The target was a single-stranded DNA-binding protein from a viral metagenome.

Target sequence: MDKRHPIPANFTPRSHVRLSGIVKARGNAEFAPLTRQKVCRVELEVGDLDVNVMACGDLADNLACLLSGSLVRITGPLNILRWETGDGTIHERVGISVEELHVEQQT

Starting nanobody, numbered sequentially along the chain: QVQLVESGGGLVQPGGSLRLSCAASRSPISLNPFGWYRQAPGKERESVASHLRNGTTIYADSVKGRFTISRDNAKNTVYLQMNSLKPEDTAVYYCTTLEIVFMEFSWGQGTQVTVSS

In silico complex, binder last:
Amino acid sequence: MDKRHPIPANFTPRSHVRLSGIVKARGNAEFAPLTRQKVCRVELEVGDLDVNVMACGDLADNLACLLSGSLVRITGPLNILRWETGDGTIHERVGISVEELHVEQQT
Amino acid sequence: QVQLVESGGGLVQPGGSLRLSCAASRSPISLNPFGWYRQAPGKERESVASHLRNGTTIYADSVKGRFTISRDNAKNTVYLQMNSLKPEDTAVYYCTTLEIVFMEFSWGQGTQVTVSS
């Protein structure tokens, strides 16, 4: 299979990833303050790395149903939060928002 | 994770005023919605005032016209000005913010407000 696909004429570029990982600890779907949006965050073990994964709405419920040890595949945008503190220190956080979620192997 | 520290609570007589402060660290508040909640003994935590990302300000009906939420971006600090305080305003007040990139939120430890003669 070709590793690169032709870019469609109406395509708007953005970071998008697909990865498989093992759920470290079961997440919790809860309503965020202020927006009342349902959200869930979990960490996936991907090889030697821990990857933050977050979901909203119905996908938050689906993500929260995953038991520790489950093998899952996710697809979605890569998010980078970068900021500077008053002392000039640069901070970064990286995570993936869920657009598609598939359970490969339930514990 | 955002860290929040509330201050400015205390004991005040009915009709008095207090100004609560909430200092945020580890994330800028200028990009995120923020707000104040309160919890009275035996009750669930309830929204008091919110400032949403689009600039909309929402107040609980019980505090409209008496409370004002505001922000100082330079100090990374949120305020709640509380005027014409009533005994039913007695509660622990919490500030909160939602970091929208990671859908992450935090609560402070809270500050006690007691309105009593």

All structures and binding changes described here were computed, and none was measured.

The first design was F34V/L98R. Binder F34 in CDR1 had grazed target L34, and L98 in CDR3 had packed against target A32 and T35. What the pair did to predicted binding was weaken it greatly. No reliable binding mode emerged. A charged arginine may have suited these small neighbors poorly, but the two swaps were not separated.

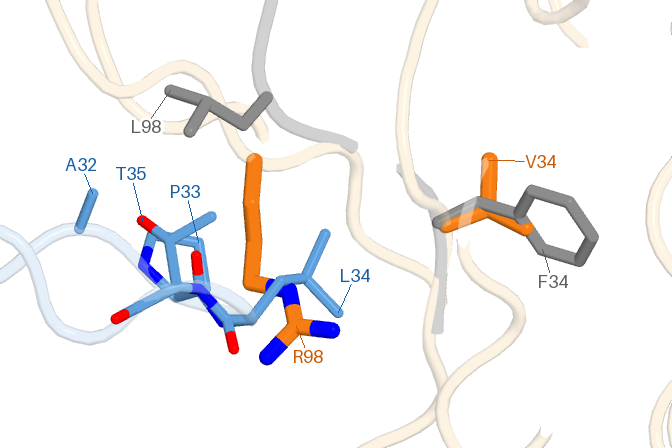
L98R and F34V near target A32, P33, L34 and T35, with old side chains gray, new ones orange and target residues blue. These views use one predicted model apiece and draw its polar contacts as dashes; the text goes by what most predictions agree on, which may be fewer bonds.

In G35F/F105L, the binder's G35 had lightly touched target L34, while its F105 had rested on target E30, A32 and P33. Grafting these swaps onto the starting nanobody sharply loosened its modelled grip, and the complex could not be placed with confidence. Either crowding at the former glycine or loss of the broad aromatic ring could have been responsible.

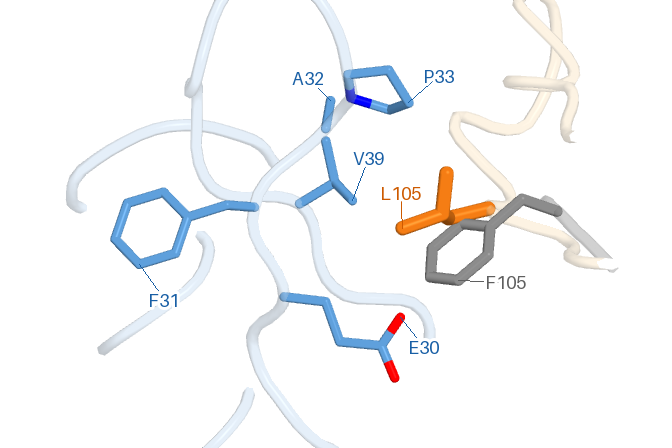
F105L near target E30, A32 and P33.

Next came I100M/M103L in CDR3. I100 had lacked a stable contact, and M103 had lain against target V39 and C56. All told, this variant was predicted to bind more strongly, and it became the current lead. M100 brushed target T35 and Q37, while L103 packed against V39, M54 and A55. Leucine may have fitted this hydrophobic strand surface better, although M100 could also have contributed.

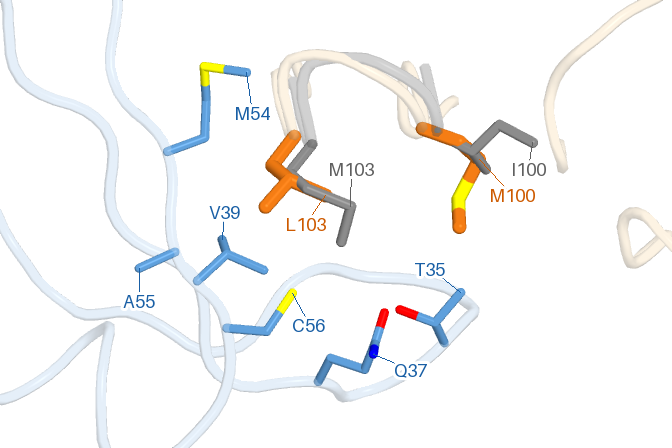
M103L and I100M among target T35, Q37, V39, M54, A55 and C56.

P28S replaced a CDR1 proline with no regular target contact. Its effect on computed binding was to weaken it. The serine made no steady contact either, but the pose moved. Binder P33 and S50 gained contacts with target T35 and L34, respectively, while binder Y37 and T96 lost their packing on target P33, and L98 left A32. Proline's rigidity may have helped to position the loop.

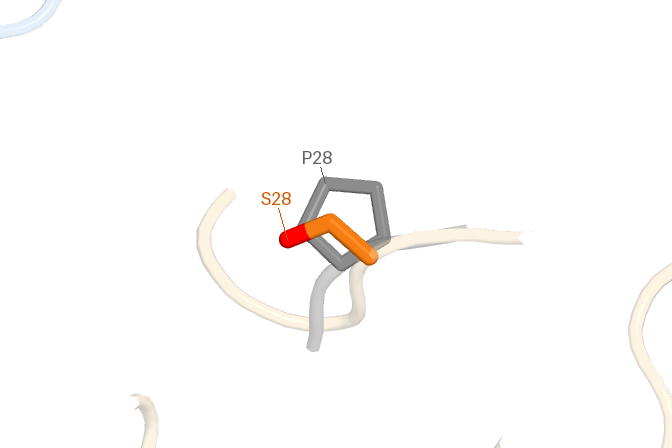
P28S, with no target residue close enough to show.

F102E changed a CDR3 residue that had contacted target N52, M54, L81, R93, V94 and G95 and hydrogen-bonded to R41 through its backbone. Introduced into the current lead, it greatly loosened the predicted grip. No dependable pose was found. Despite the nearby arginines, this site probably needed nonpolar bulk, and burying a carboxylate there would be costly.

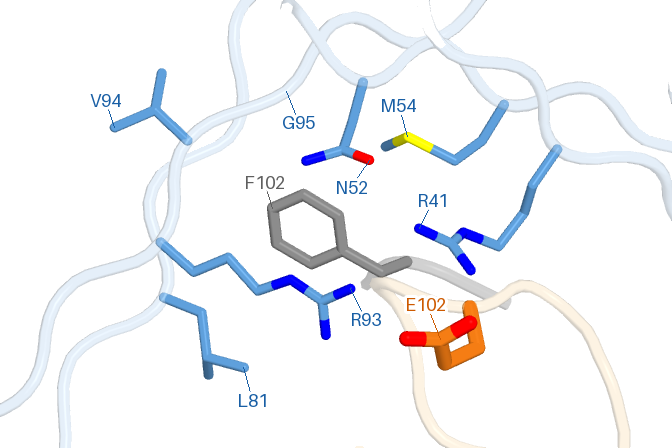
F102E amid target R41, M54, L81, R93 and V94.

F34Y/L103I altered the binder's glancing contact with target L34 and its packing on V39, M54 and A55. Overall, the variant was expected to bind more weakly. Y34 still only grazed L34. I103 met target Q37, V39 and M54 and formed a backbone hydrogen bond to R41, but R41 lost its hydrogen bond with binder F102 and its salt bridge with E104. Isoleucine's branching near the backbone may have displaced CDR3, though a role for Y34 was not excluded.

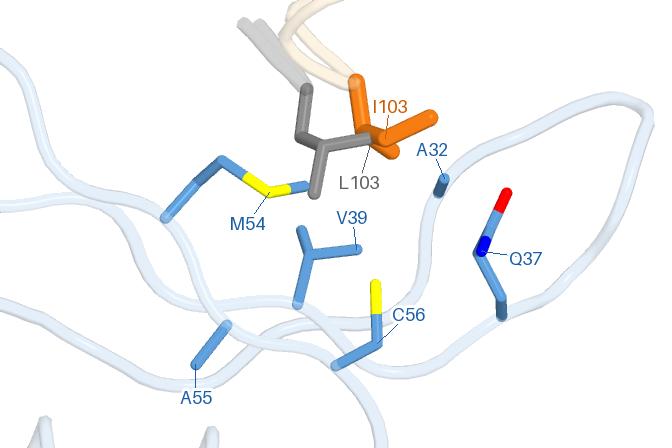
L103I near target Q37, V39, M54 and A55.

In L31Q/V101I, binder L31 had made no lasting contact and V101 had packed on target N79. What these swaps did to modelled binding was strengthen it, and both were carried forward. Q31 remained off the interface and I101 stayed on N79, so the contacts did not explain the gain or assign it to either swap.

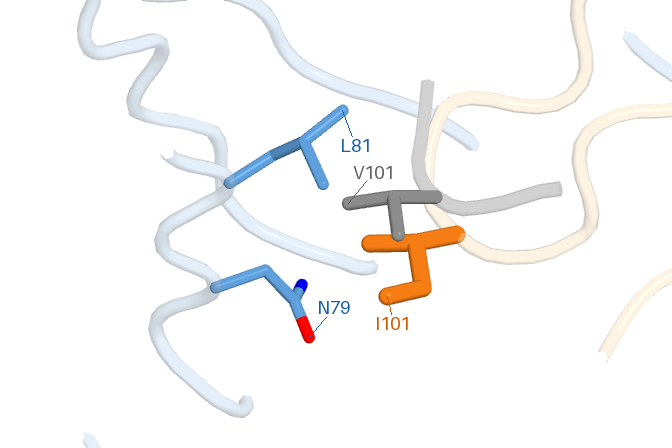
V101I beside target N79 and L81.

R26Y/F102L changed a CDR1 arginine that had skimmed target W83 and the phenylalanine seated among M54, L81, R93 and V94. Grafting the pair onto the current lead left its predicted grip about the same, and neither was kept. Y26 made a backbone hydrogen bond to target R93. L102 preserved the bond to R41 and most of the packing, trading N52 and G95 for N79. Binder P28 gained target L81 and W83, and E99 gained L81, while I101 lost N79 and L103 lost A55. At least alongside Y26, position 102 appeared to need hydrophobicity more than an aromatic ring.

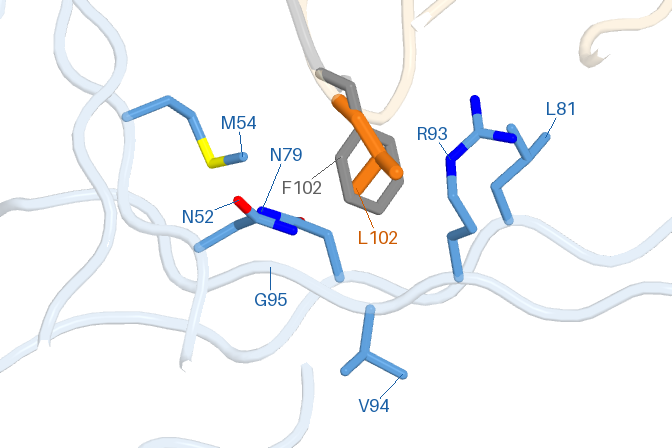
F102L among target M54, N79, L81, R93 and V94.

P33V replaced the binder proline that had packed on target L34. On balance, the variant bound more strongly in the predictions and became the current lead. V33 kept that contact, binder Y37 added packing on L34, and S27 and P28 settled against target W83. Removing the proline constraint may have let CDR1 lie closer to the target while retaining a small hydrophobic side chain.

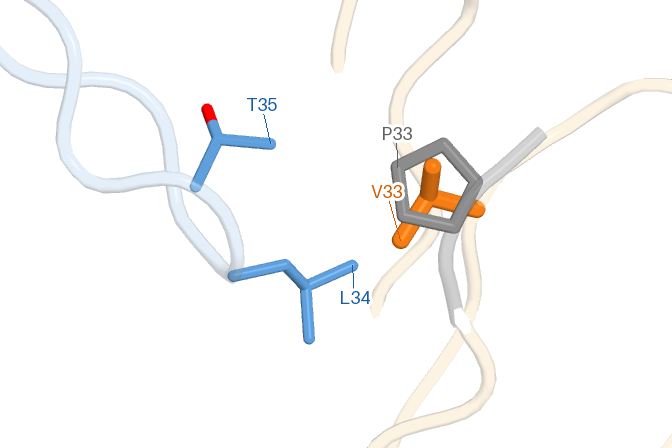
P33V beside target L34 and T35.

F34Q/T96D combined a swap at the binder's light contact with target L34 and one at T96, which had packed against target P33 and L34. The pair weakened computed binding severely and yielded no trustworthy pose. Aspartate plausibly suited that nonpolar loop poorly. However, every design that replaced F34 had lost ground, always with a second swap present, so its ring may also have mattered.

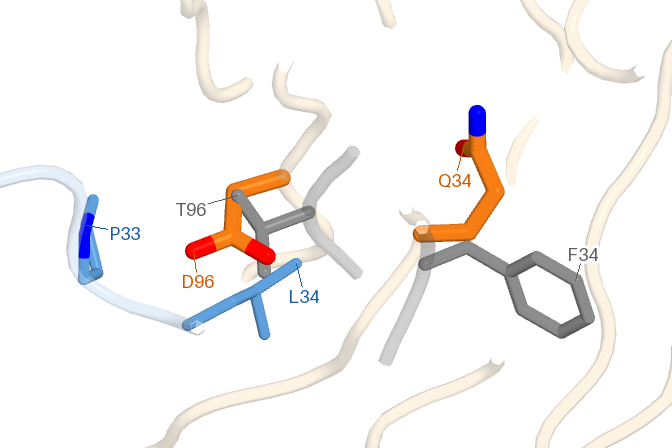
T96D and F34Q near target P33 and L34.

T56E/I58L changed two CDR2 residues without consistent target contacts. Adding them to the current lead left its modelled grip essentially unchanged, and they were not retained. The new side chains also stayed clear of the target, which probably explained the neutral result.

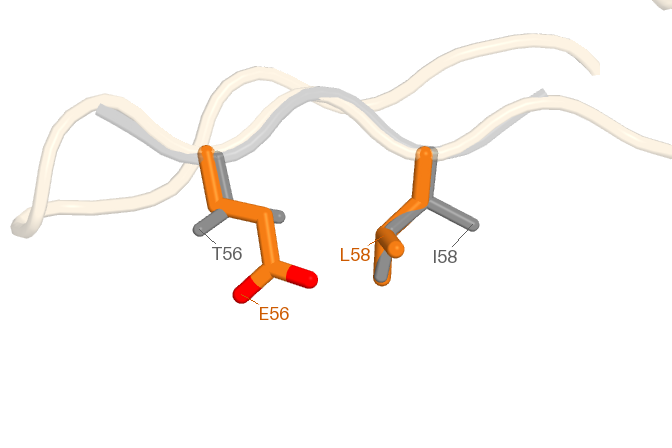
T56E and I58L, with no target residue close enough to show.

I58L was then tested alone at the same noncontacting position. All told, this variant was predicted to bind no differently and was set aside. L58 found no partner, suggesting that the paired design had not concealed two opposing effects.

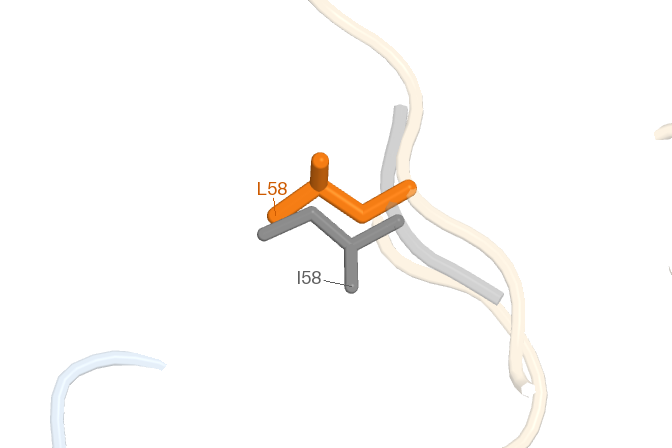
I58L, with no target residue in range.

I29P replaced a CDR1 isoleucine that had not engaged the target steadily. What it did to expected binding was weaken it. P29 reached target L81, but binder S27 and P28 lost W83, and binder R26 approached the similarly charged target R93. The proline probably reshaped the loop at a cost greater than its new contact repaid.

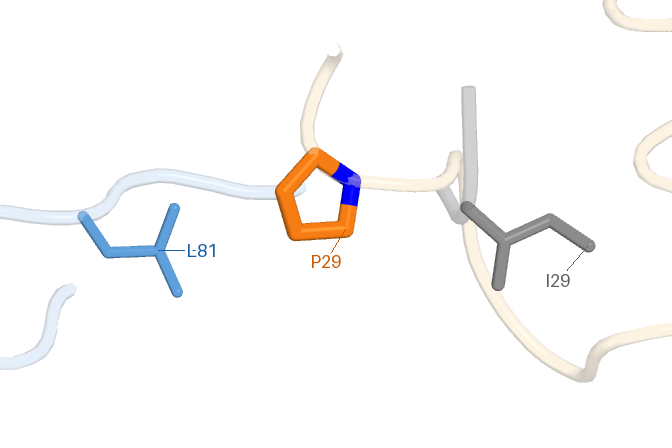
I29P beside target L81.

In R26K/F105H, binder R26 had formed a backbone hydrogen bond to target W83, and F105 had covered E30, A32 and P33. Grafting both onto the current lead markedly loosened its predicted grip. K26 only brushed W83. H105 hydrogen-bonded to E30 and packed on E30 and P33, but lost A32. Together with the earlier leucine variant, this suggested a preference for a large nonpolar ring, although neither design isolated position 105.

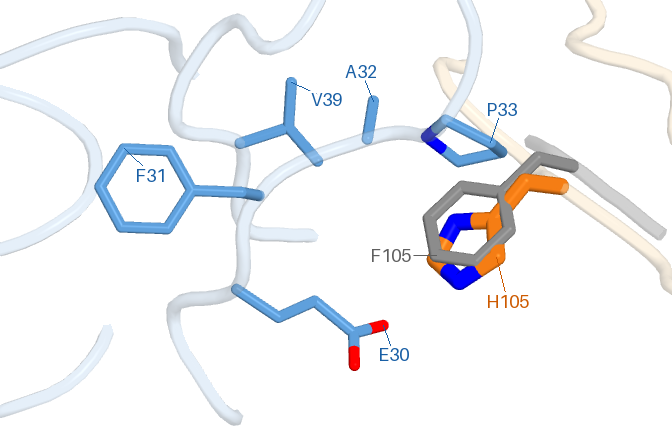
F105H near target E30, A32 and P33.

E104K reversed the charge of a CDR3 glutamate that had lain against target R41 and formed a salt bridge with R93. The resulting variant was computed to bind far more weakly, with no credible pose. Lysine would both remove the salt bridge and place a positive charge beside the arginines.

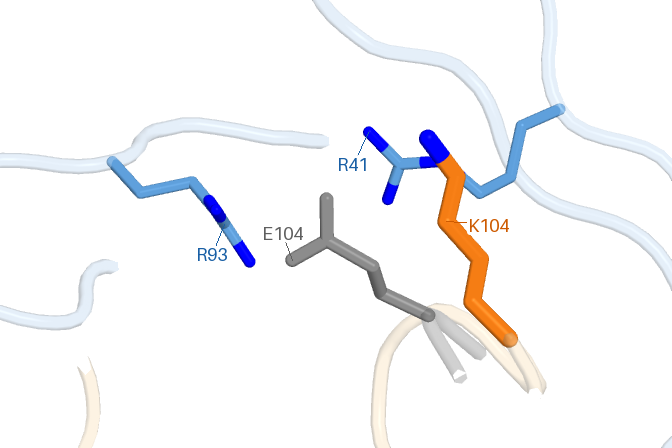
E104K near target R41 and R93.

S27Q/L98I changed binder residues that had packed on target W83 and on A32 and T35, respectively. The pair left predicted binding roughly as it was and was not adopted. Q27 maintained the W83 contact, while I98 only lightly touched target A32, P33 and T35. A similarly sized aliphatic residue thus seemed tolerable at 98.

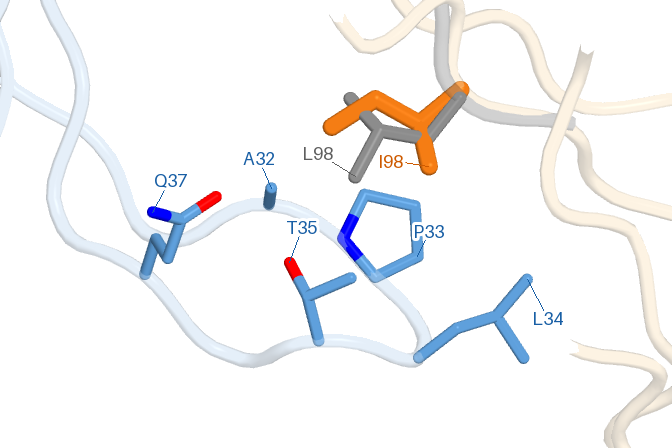
L98I near target A32, P33 and T35.

L98F/E104Q altered the same leucine on target A32 and T35, together with the glutamate beside R41 and R93. Placing these swaps on the current lead greatly loosened its modelled grip, and no convincing pose remained. Neutral glutamine could not preserve the salt bridge, consistent with the charge requirement suggested by E104K, but phenylalanine may also have crowded position 98.

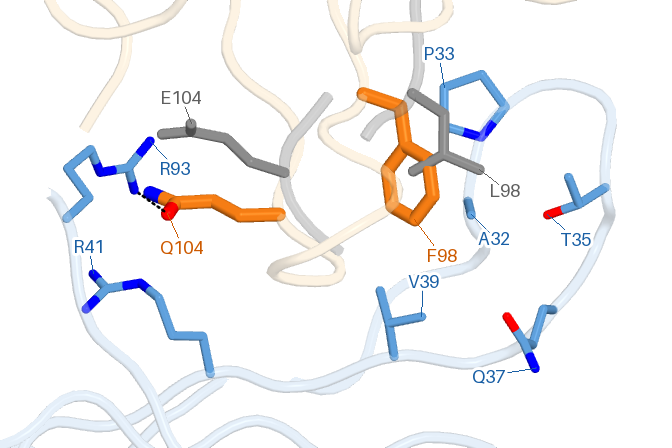
L98F and E104Q near target A32, T35, R41 and R93.

The best design overall carried L31Q/P33V/I100M/V101I/M103L. It was predicted to bind far better than the starting nanobody, with moderate confidence in its interface.

Final sequence: QVQLVESGGGLVQPGGSLRLSCAASRSPISQNVFGWYRQAPGKERESVASHLRNGTTIYADSVKGRFTISRDNAKNTVYLQMNSLKPEDTAVYYCTTLEMIFLEFSWGQGTQVTVSS

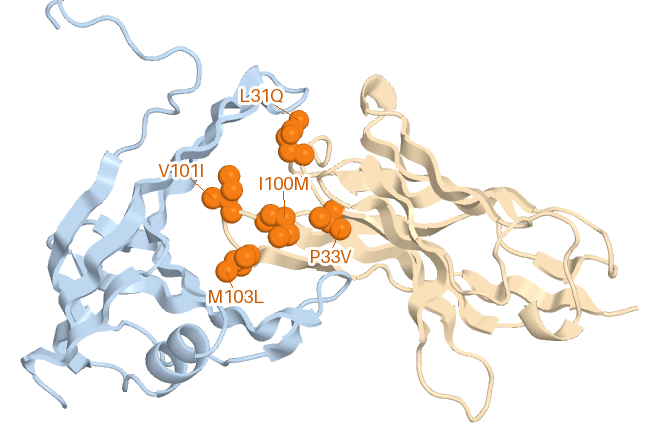
The final complex, with the target pale blue, the binder pale orange and side chains differing from the start shown as orange spheres.

The predictions favored a largely hydrophobic CDR3 laid across the target's strands, with an acidic residue beside the arginines. The clearest preferences were for a bulky nonpolar side chain at binder 102, against target M54, L81 and V94, and for glutamate at 104, by R41 and R93. Paired swaps gave less certain support to leucine at 103 on V39, M54, A55 and C56, phenylalanine at 105 over E30, A32 and P33, and a medium aliphatic residue at 98. Binder M100 on target T35 and I101 on N79 extended this surface.

The target's P33–L34 loop was held by nonpolar packing from binder V33, Y37, T96 and W107, plus a hydrogen bond from Y37 to the L34 backbone. Binder residues 26–28 lay against target W83, and CDR1 did best with proline at 28 but not at 29 or 33. The predictions disfavored an acidic residue at 102 and a positive one at 104. More tentatively, they argued against charge at 96 or 98, bulk at 35 and replacement of F34, while the CDR2 swaps tested offered no gain.